The target is a calcium/calmodulin-dependent protein kinase II association-domain domain-containing protein from Alphaproteobacteria.

Target sequence: MIAPAAADDKADVTAAMNAWKENLAAACGGGGAEKILPLYAEDGVLWGTISPTIRDDRAELEDYFVNACKKLPKLTVEFKDPLIRVYGGDTAINSGYYTFSYEKDGQPTLLPARYSFTLVKRDGNWLIVDHHSSTMPK

Starting minibinder sequence: SLREMAELYGKLEELAGKLEAIGTKNALELKGATETVMKQVASGKADYDDLRKYANKYAKKFKKDPEIDKKVWSLRVLVAMYKKVAEESQ

In silico complex, binder last:
């Protein structure tokens, strides 16, 4: 029952999370939503930080990121203390904190948030199947 | 906290490493600026307004170099994070 390759799997999931961070920056740096959408599985679901509604198909996911890049120019993100757990060699959960940054009035503005990512390994690739993001409670 | 400051220092190291990998004249100049910020952060006593003005100088200098301008923005974001961490440590 214990997954013997957990260290290799954690490294692969860490790389997938870094790709998500880099591709978000690329998307909102002028590259468009196509830079980040392939990191989500076809059945991927998103509760985005700045949307009250669930995004549960590809058109809704695309709409979310198109809108996020417009509302939050130069959007980037930094992870803090990711807690990556791998189960059964093919399912992972990454929970933690991240801080978004974007341009407002020429200045960096920070938006701290909390997240959970669920990933599954499909055809050798770790894809996001569930992503919840919320602002810090008051 | 000391942990948050150490994480911030690590992010600055990462930025410096990316700039070294780019290796152009402008990238290496910004790497030097990033290392100056790292030294100030490590001191624990750096004034935020001084760091902000220092980083903003490079935004003006490199505004017509799009690749490096993006890295200047990254440095400015990390300086903004320094303000937050430093204020929480008072």
């Amino acid at each position: 029952m214990i997954a013997p390759a957990a260290a290799d799997d954690k490294a692969d999931v860490t790389a997938a999370m870094n790709a998500w961070k880099e591709n978000l920056a690329a998307a909102c740096g002028g590259g468009g939503a196509e830079k980040i959408l392939p990191l989500y599985a076809e059945d991927g679901v998103l509760w985005g930080t700045i949307s009250p509604t669930i995004r549960d198909d590809r058109a809704e996911l695309e709409d979310y990121f198109v809108n996020a890049c417009k509302k939050l120019p130069k959007l980037t993100v930094e992870f803090k203390d990711p807690l990556i757990r791998v189960y059964g060699g093919d399912t992972a959960i990454n929970s933690g904190y991240y801080t978004f940054s974007y341009e407002k009035d020429g200045q960096p503005t920070l938006l701290p948030a909390r997240y959970s990512f669920t990933l599954v390994k499909r055809d050798g690739n770790w894809l996001i199947v569930d992503h919840h993001s919320s602002t810090m409670p008051k | 906290s000391l942990r948050e400051m150490a994480e911030l220092y690590g992010k600055l190291e990462e930025l410096a490493g990316k700039l070294e990998a780019i290796g152009t004249k402008n990238a290496l100049e910004l790497k030097g600026a990033t290392e100056t910020v790292m030294k100030q952060v490590a001191s624990g006593k750096a004034d935020y307004d001084d760091l902000r003005k220092y980083a903003n100088k490079y935004a003006k200098k490199f505004k017509k170099d799009p690749e490096i301008d993006k890295k200047v923005w990254s440095l400015r974001v990390l300086v903004a994070m320094y303000k937050k961490v430093a204020e929480e440590s008072q």

All structures and outcomes here are computed, so statements about binding reflect predicted interface quality and have not been tested by experiment.

## Mutant 1: position 84

The starting binder is the first template, the best design so far against which a mutant is compared. Its Lys84, in helix 4, grazes target Leu110 and Pro112 and is changed to Arg. Predicted affinity is essentially unchanged, and the template stays. Arg84 donates a hydrogen bond to target Thr99, which apparently adds little.

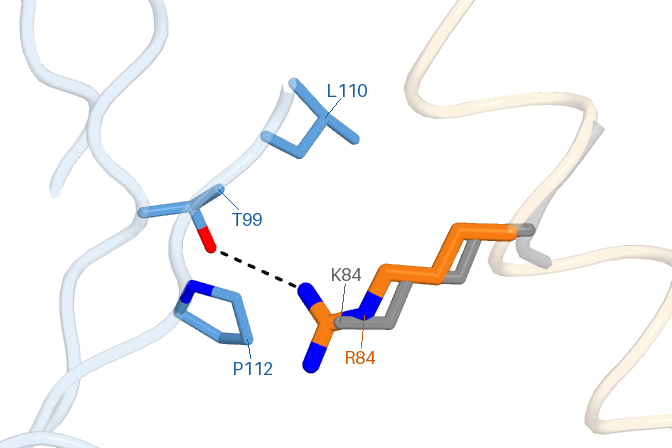
Lys84 to Arg beside target Thr99, Leu110 and Pro112, with the old side chain gray, the new one orange and target residues blue. In every panel, a dashed line is a polar contact in that particular model; the text goes by what most predictions agree on, which may be fewer bonds.

## Mutant 2: positions 4 and 81

The substitutions are Glu4 to Asn and Met81 to Ile. Glu4, in helix 1, forms a salt bridge with target Lys80, while Met81, in helix 4, rests against target Glu78, Thr99 and Leu110. The mutant ranks lower and is discarded. No reliable binding mode emerges; either the lost charge pair or the stiffer, β-branched Ile could be responsible.

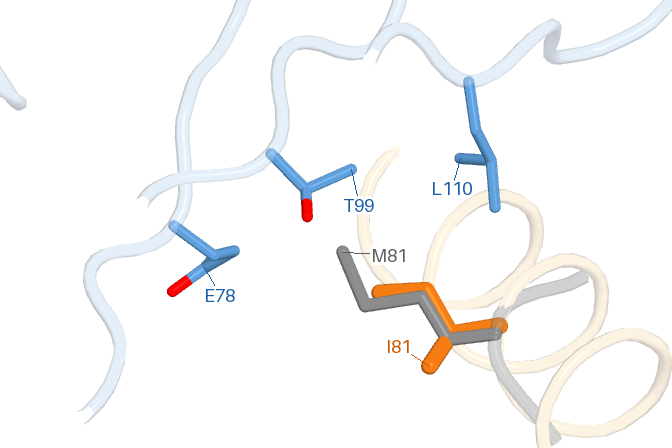
Met81 to Ile, with target Glu78, Thr99 and Leu110.

## Mutant 3: positions 4, 7 and 76

Glu4 to Asp shortens the partner of target Lys80, and Glu7 to Gln neutralizes a charge near target Asp81. Arg76 to Tyr replaces a helix 4 residue that hydrogen bonds to the backbone of target Gly106 and lies against target Pro108. The combination underperforms in silico and is dropped. Its placement is uncertain, although Asp and Tyr may both lack the reach of their predecessors.

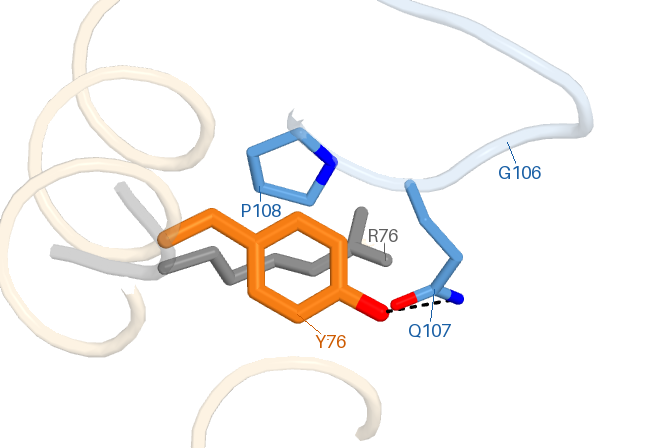
Arg76 to Tyr, with target Gly106, Gln107 and Pro108.

## Mutant 4: positions 66, 76 and 81

Pro66 to Lys, in a loop with no persistent target contact, accompanies Arg76 to Gln and Met81 to Leu. Arg76 engages target Gly106 and Pro108, and Met81 target Glu78, Thr99 and Leu110. Together the substitutions are predicted to be harmless, but are not adopted.

Lys66 stays clear of the target, Gln76 keeps only Pro108, and Leu81 loses Leu110. Meanwhile, binder Asn56 hydrogen bonds to target Gln107, and binder Trp73 gains a hydrogen bond to the backbone of target Lys74 and packing against target Tyr102. Gains and losses plausibly cancel.

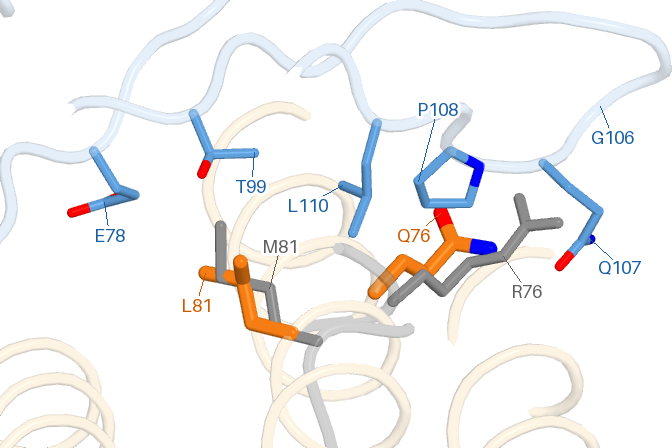
Met81 to Leu and Arg76 to Gln, with target Glu78, Thr99, Gly106, Gln107, Pro108 and Leu110.

## Mutant 5: position 7

Glu7 to Ile removes the helix 1 carboxylate that sits close to the like charge of target Asp81. Predicted affinity increases, and this mutant becomes the template. Ile7 leans on target Lys80, whose long aliphatic stem can accommodate a hydrophobic neighbor. The substitution probably both relieves repulsion and adds packing.

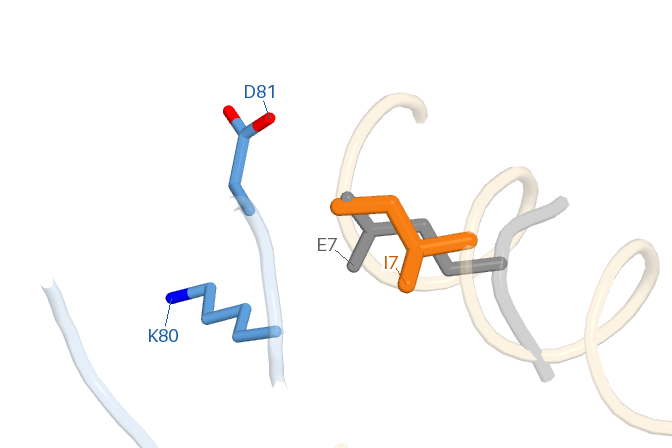
Glu7 to Ile, with target Lys80 and Asp81.

## Mutant 6: positions 4 and 7

Glu4 to Gln and Ile7 to Val alter two partners of target Lys80, one pairing with its charge and the other packing against it. The result is a poorer predicted binder, so the template stands. The complex cannot be modelled with confidence. Gln lacks the charge and Val is a carbon smaller, so either could loosen the hold on this lysine.

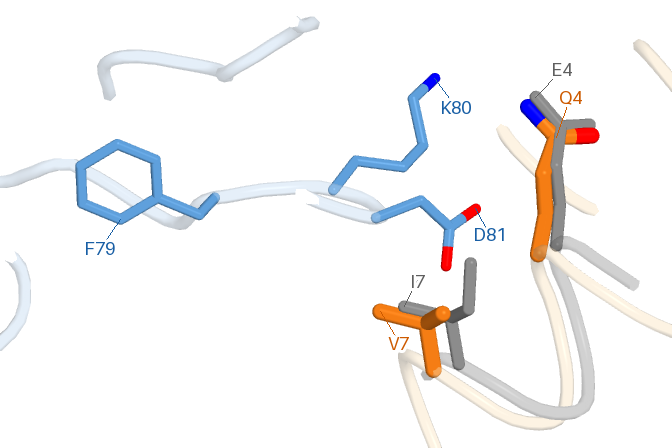
Ile7 to Val and Glu4 to Gln, with target Phe79, Lys80 and Asp81.

## Mutant 7: positions 73 and 76

Trp73 to Glu is paired with Arg76 to Val in helix 4. The tryptophan nestles among target Lys74, Glu103, Gln107 and Pro108, and the arginine contacts target Gly106 and Pro108. This mutant ranks far lower and is rejected. It finds no dependable position on the target. Exchanging a broad ring for a carboxylate near target Glu103 is a likely cause, though Val76 also forfeits a side-chain hydrogen bond.

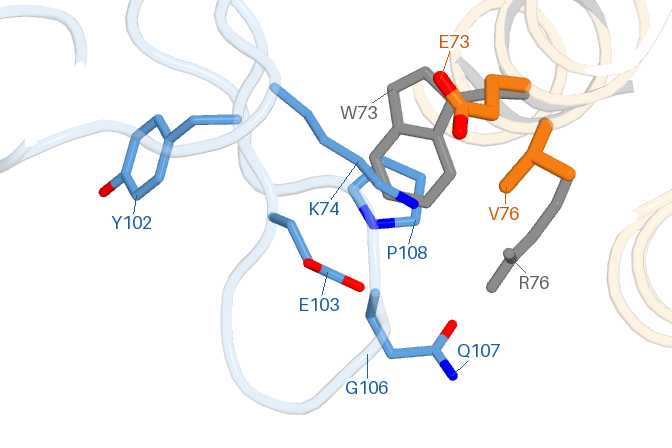
Trp73 to Glu and Arg76 to Val laid onto the template's pose, with target Lys74, Tyr102, Glu103, Gly106, Gln107 and Pro108.

## Mutant 8: position 76

Arg76 to Gln is now made alone, replacing the residue that bonds to the backbone of target Gly106 and touches target Pro108. The substitution is predicted to be harmful, and the template keeps Arg. Gln76 retains Pro108 but loses the hydrogen bond, a loss that new packing of binder Trp73 against target Tyr102 seems insufficient to offset here.

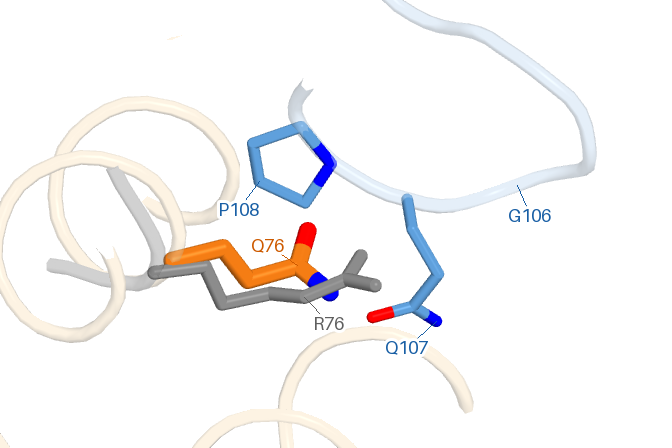
Arg76 to Gln, with target Gly106, Gln107 and Pro108.

## Mutant 9: positions 70 and 76

Lys70 to Gln, at a helix 4 position without lasting target contact, joins Arg76 to Gln, which again replaces the partner of target Gly106 and Pro108. The pair outperforms the template in silico, and both substitutions are carried forward.

Gln70 hydrogen bonds to the backbone of target Ala25, while Gln76 keeps only Pro108. Binder Trp73 adds a bond to the backbone of target Lys74 and contact with target Tyr102, and binder Ala80 meets Pro108. Because Gln76 alone ranks lower, Gln70 makes the difference in this background, perhaps by letting helix 4 settle more closely.

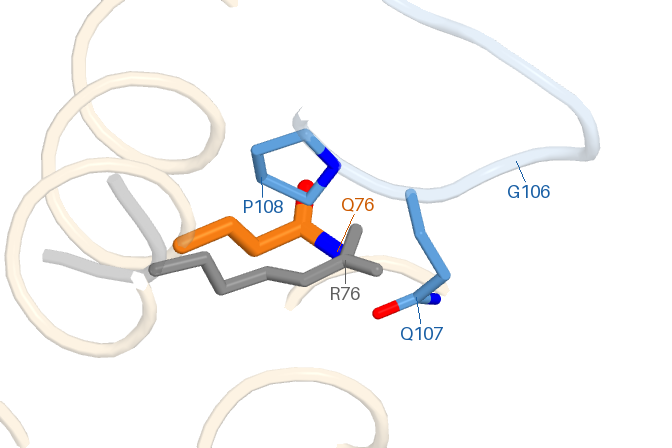
Arg76 to Gln, with target Gly106, Gln107 and Pro108.

## Mutant 10: position 13

Glu13 to Gln removes a charge from a helix 1 site that has no regular partner on the target. The mutant ranks level with the template, which is retained. Gln13 likewise makes no stable contact, so this charge appears unimportant to the interface.

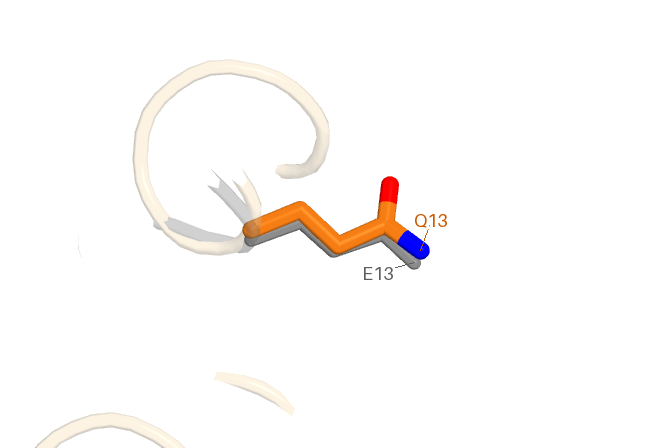
Glu13 to Gln, with no target residue near enough to draw.

## Mutant 11: positions 52, 81 and 84

The substitutions are Arg52 to Gln, Met81 to Leu and Lys84 to Glu. Arg52, in helix 3, brushes target Gln107; in this template Met81 contacts target Glu78 and Leu110, and Lys84 lies against Leu110. The mutant is a better predicted binder and becomes the template.

Gln52 lightly touches target Pro108, Leu81 adds target Thr99 to the methionine's contacts, and Glu84 still meets Leu110. Binder Trp73 also gains target Ser101. A closer fit against the target's strands may explain the result, but this comparison cannot divide the credit.

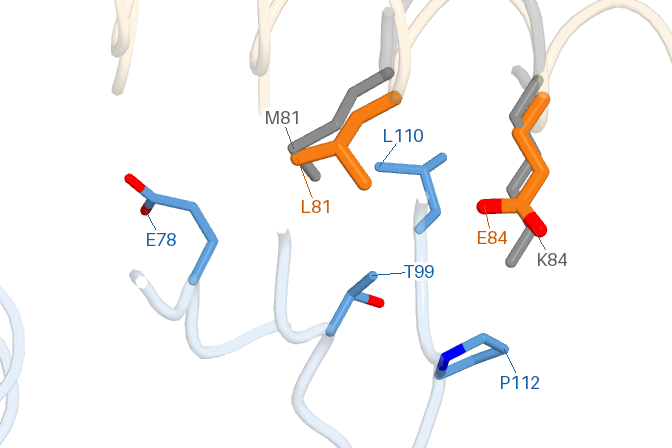
Met81 to Leu and Lys84 to Glu, with target Glu78, Thr99, Leu110 and Pro112.

## Mutant 12: positions 73, 81 and 84

Trp73 to Phe, Leu81 to Lys and Glu84 to Phe all fall in helix 4. Trp73 by now touches target Lys74, Thr76, Ser101, Tyr102, Glu103, Gln107 and Pro108, hydrogen bonding to Thr76 and the Lys74 backbone. Leu81 covers target Glu78, Thr99 and Leu110, and Glu84 adjoins Leu110.

Predicted affinity decreases sharply, and none of the substitutions is kept. No trustworthy complex is obtained. Phe73 is smaller than Trp and lacks its ring NH, while Lys81 puts a charge into a packed site; either could be costly, and Phe84 may contribute.

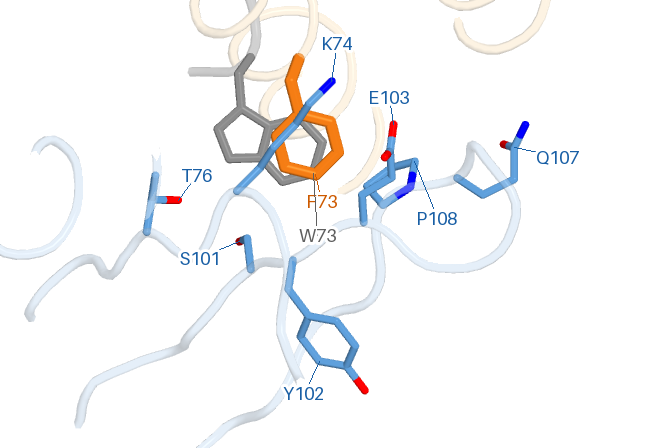
Trp73 to Phe, with target Lys74, Thr76, Ser101, Tyr102, Glu103, Gln107 and Pro108.

## Mutant 13: position 74

Ser74 to Thr adds a methyl group to a helix 4 residue that makes no consistent target contact. The substitution is predicted to be helpful and enters the template. Thr74 just reaches target Glu78. It may fill a small gap at the interface edge, although so faint a contact is only a partial explanation.

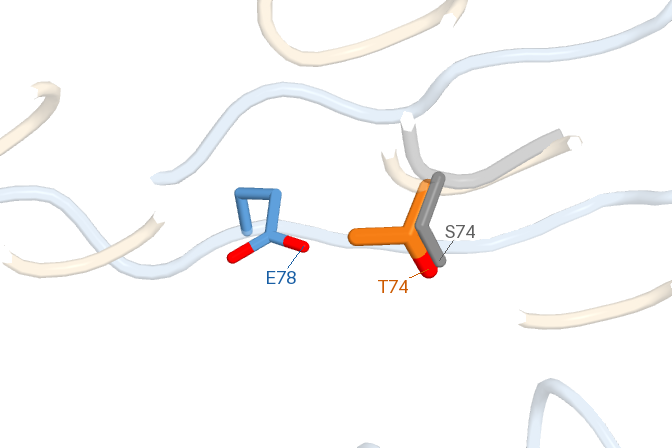
Ser74 to Thr, with target Glu78.

## Mutant 14: position 52

Gln52 to Arg restores the original residue where glutamine skims target Gln107 and Pro108. The mutant underperforms in silico, so Gln stays. Arg52 retains only a glancing contact with Gln107. This suggests that Gln52 contributed to the gain in mutant 11, though such marginal contacts do not reveal why.

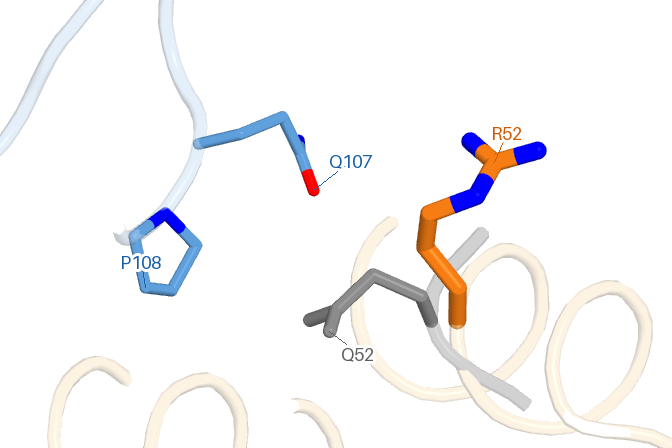
Gln52 to Arg, with target Gln107 and Pro108.

## Mutant 15: position 74

Thr74 to Asp places a carboxylate where threonine lightly touches target Glu78. Predicted affinity decreases, and Thr is retained. Asp74 has no enduring target contact. Repulsion from Glu78 is plausible, and the preference for Thr over both Ser and Asp fits a site suited to a little uncharged bulk.

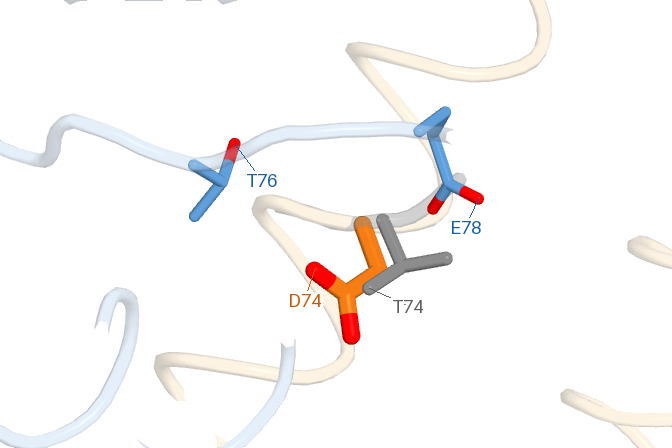
Thr74 to Asp, with target Thr76 and Glu78.

## Mutant 16: positions 13, 17 and 47

Glu13 to Gln and Gly17 to Ala, both in helix 1, are combined with Asp47 to Asn in a loop. None of the original residues steadily touches the target. The mutant performs much like the template in silico and is set aside. The replacements also stay out of contact, which probably explains the indifference.

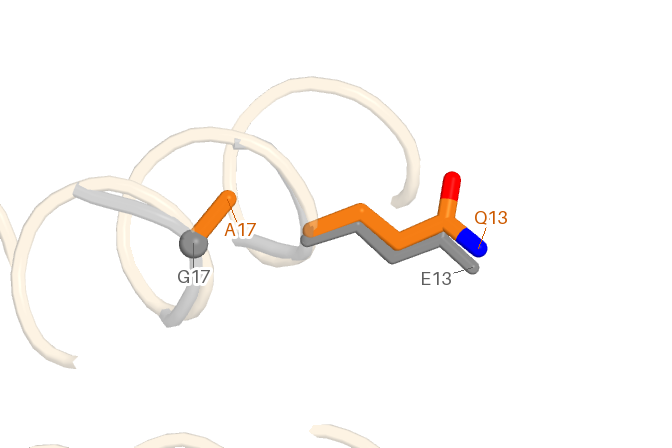
Glu13 to Gln and Gly17 to Ala, with no target residue close enough to show.

## Mutant 17: position 17

Gly17 to Ala is made by itself, at a site with no sustained target contact. The substitution is predicted to be neutral, and the template keeps Gly. Ala17 does not engage the target either. Alanine generally stabilizes helices relative to glycine, but no such benefit shows in this ranking.

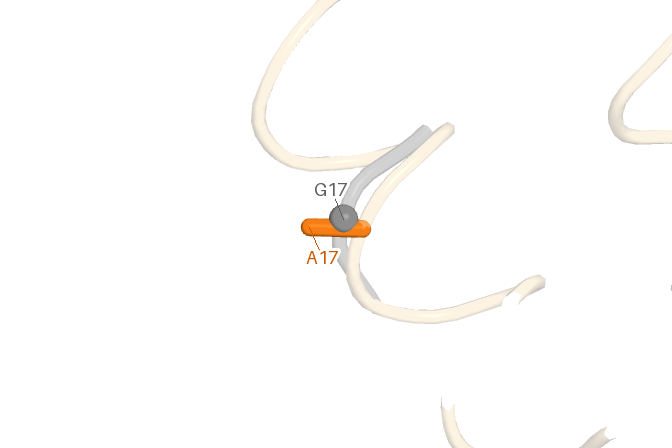
Gly17 to Ala, with no target residue within drawing range.

## Mutant 18: position 76

Gln76 to Leu replaces the polar side chain resting on target Pro108 with a hydrophobic one. This mutant ranks lower and is not kept. Leu76 still touches Pro108, but binder Ala80 no longer does. The branched leucine may hold the helix in a less favorable position against the proline.

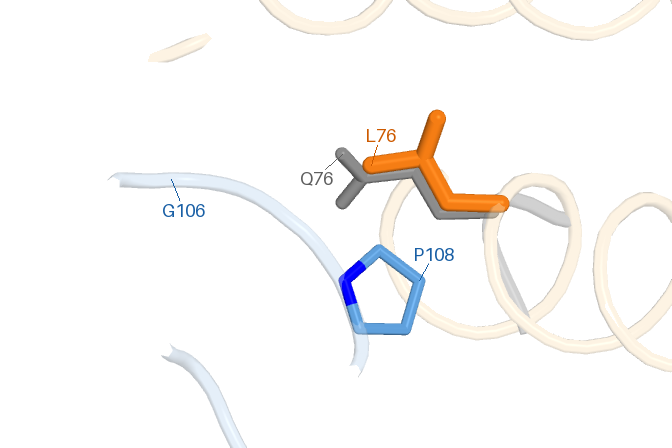
Gln76 to Leu, with target Gly106 and Pro108.

## What the predictions favor

The best design is mutant 13, which ranks far higher than the starting binder and has a confidently modelled interface. It carries Glu7 to Ile, Arg52 to Gln, Lys70 to Gln, Ser74 to Thr, Arg76 to Gln, Met81 to Leu and Lys84 to Glu.

Final sequence: SLREMAILYGKLEELAGKLEAIGTKNALELKGATETVMKQVASGKADYDDLQKYANKYAKKFKKDPEIDQKVWTLQVLVALYKEVAEESQ

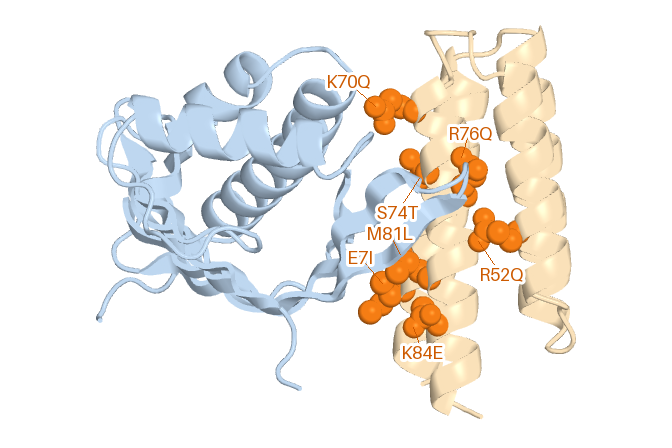
The final complex, with the target pale blue, the binder pale orange and side chains that differ from the start as orange spheres.

On helix 1, the predictions favor charge complementarity. Binder Arg3, Glu4, Lys11 and Lys18 pair with target Asp81, Lys80, Glu78 and Glu22, respectively, and Lys11 also bonds to the backbone of target Phe79. Position 7 suits a hydrophobic Ile against target Lys80 and Asp81.

On helix 4, they favor a large, hydrogen-bonding aromatic at position 73, where Trp spans target Lys74, Thr76, Ser101 to Glu103, Gln107 and Pro108. Nonpolar Val77, Ala80 and Leu81 extend the packing across target Glu78, Thr99, Ser101, Pro108 and Leu110. At the margins, neutral polar residues are preferred: Gln52, Thr74, and Gln70 together with Gln76, although the Gln70 hydrogen bond is not evident in the final model. Binder Asn56 bonds to target Gln107.

The predictions disfavor acidic residues at binder positions 7 and 74, Arg at 52, Leu at 76, and Gln76 without Gln70. Every mutant replacing Glu4 or Trp73 also ranks lower, far lower for Trp73, so both are best preserved, although neither is ever substituted alone.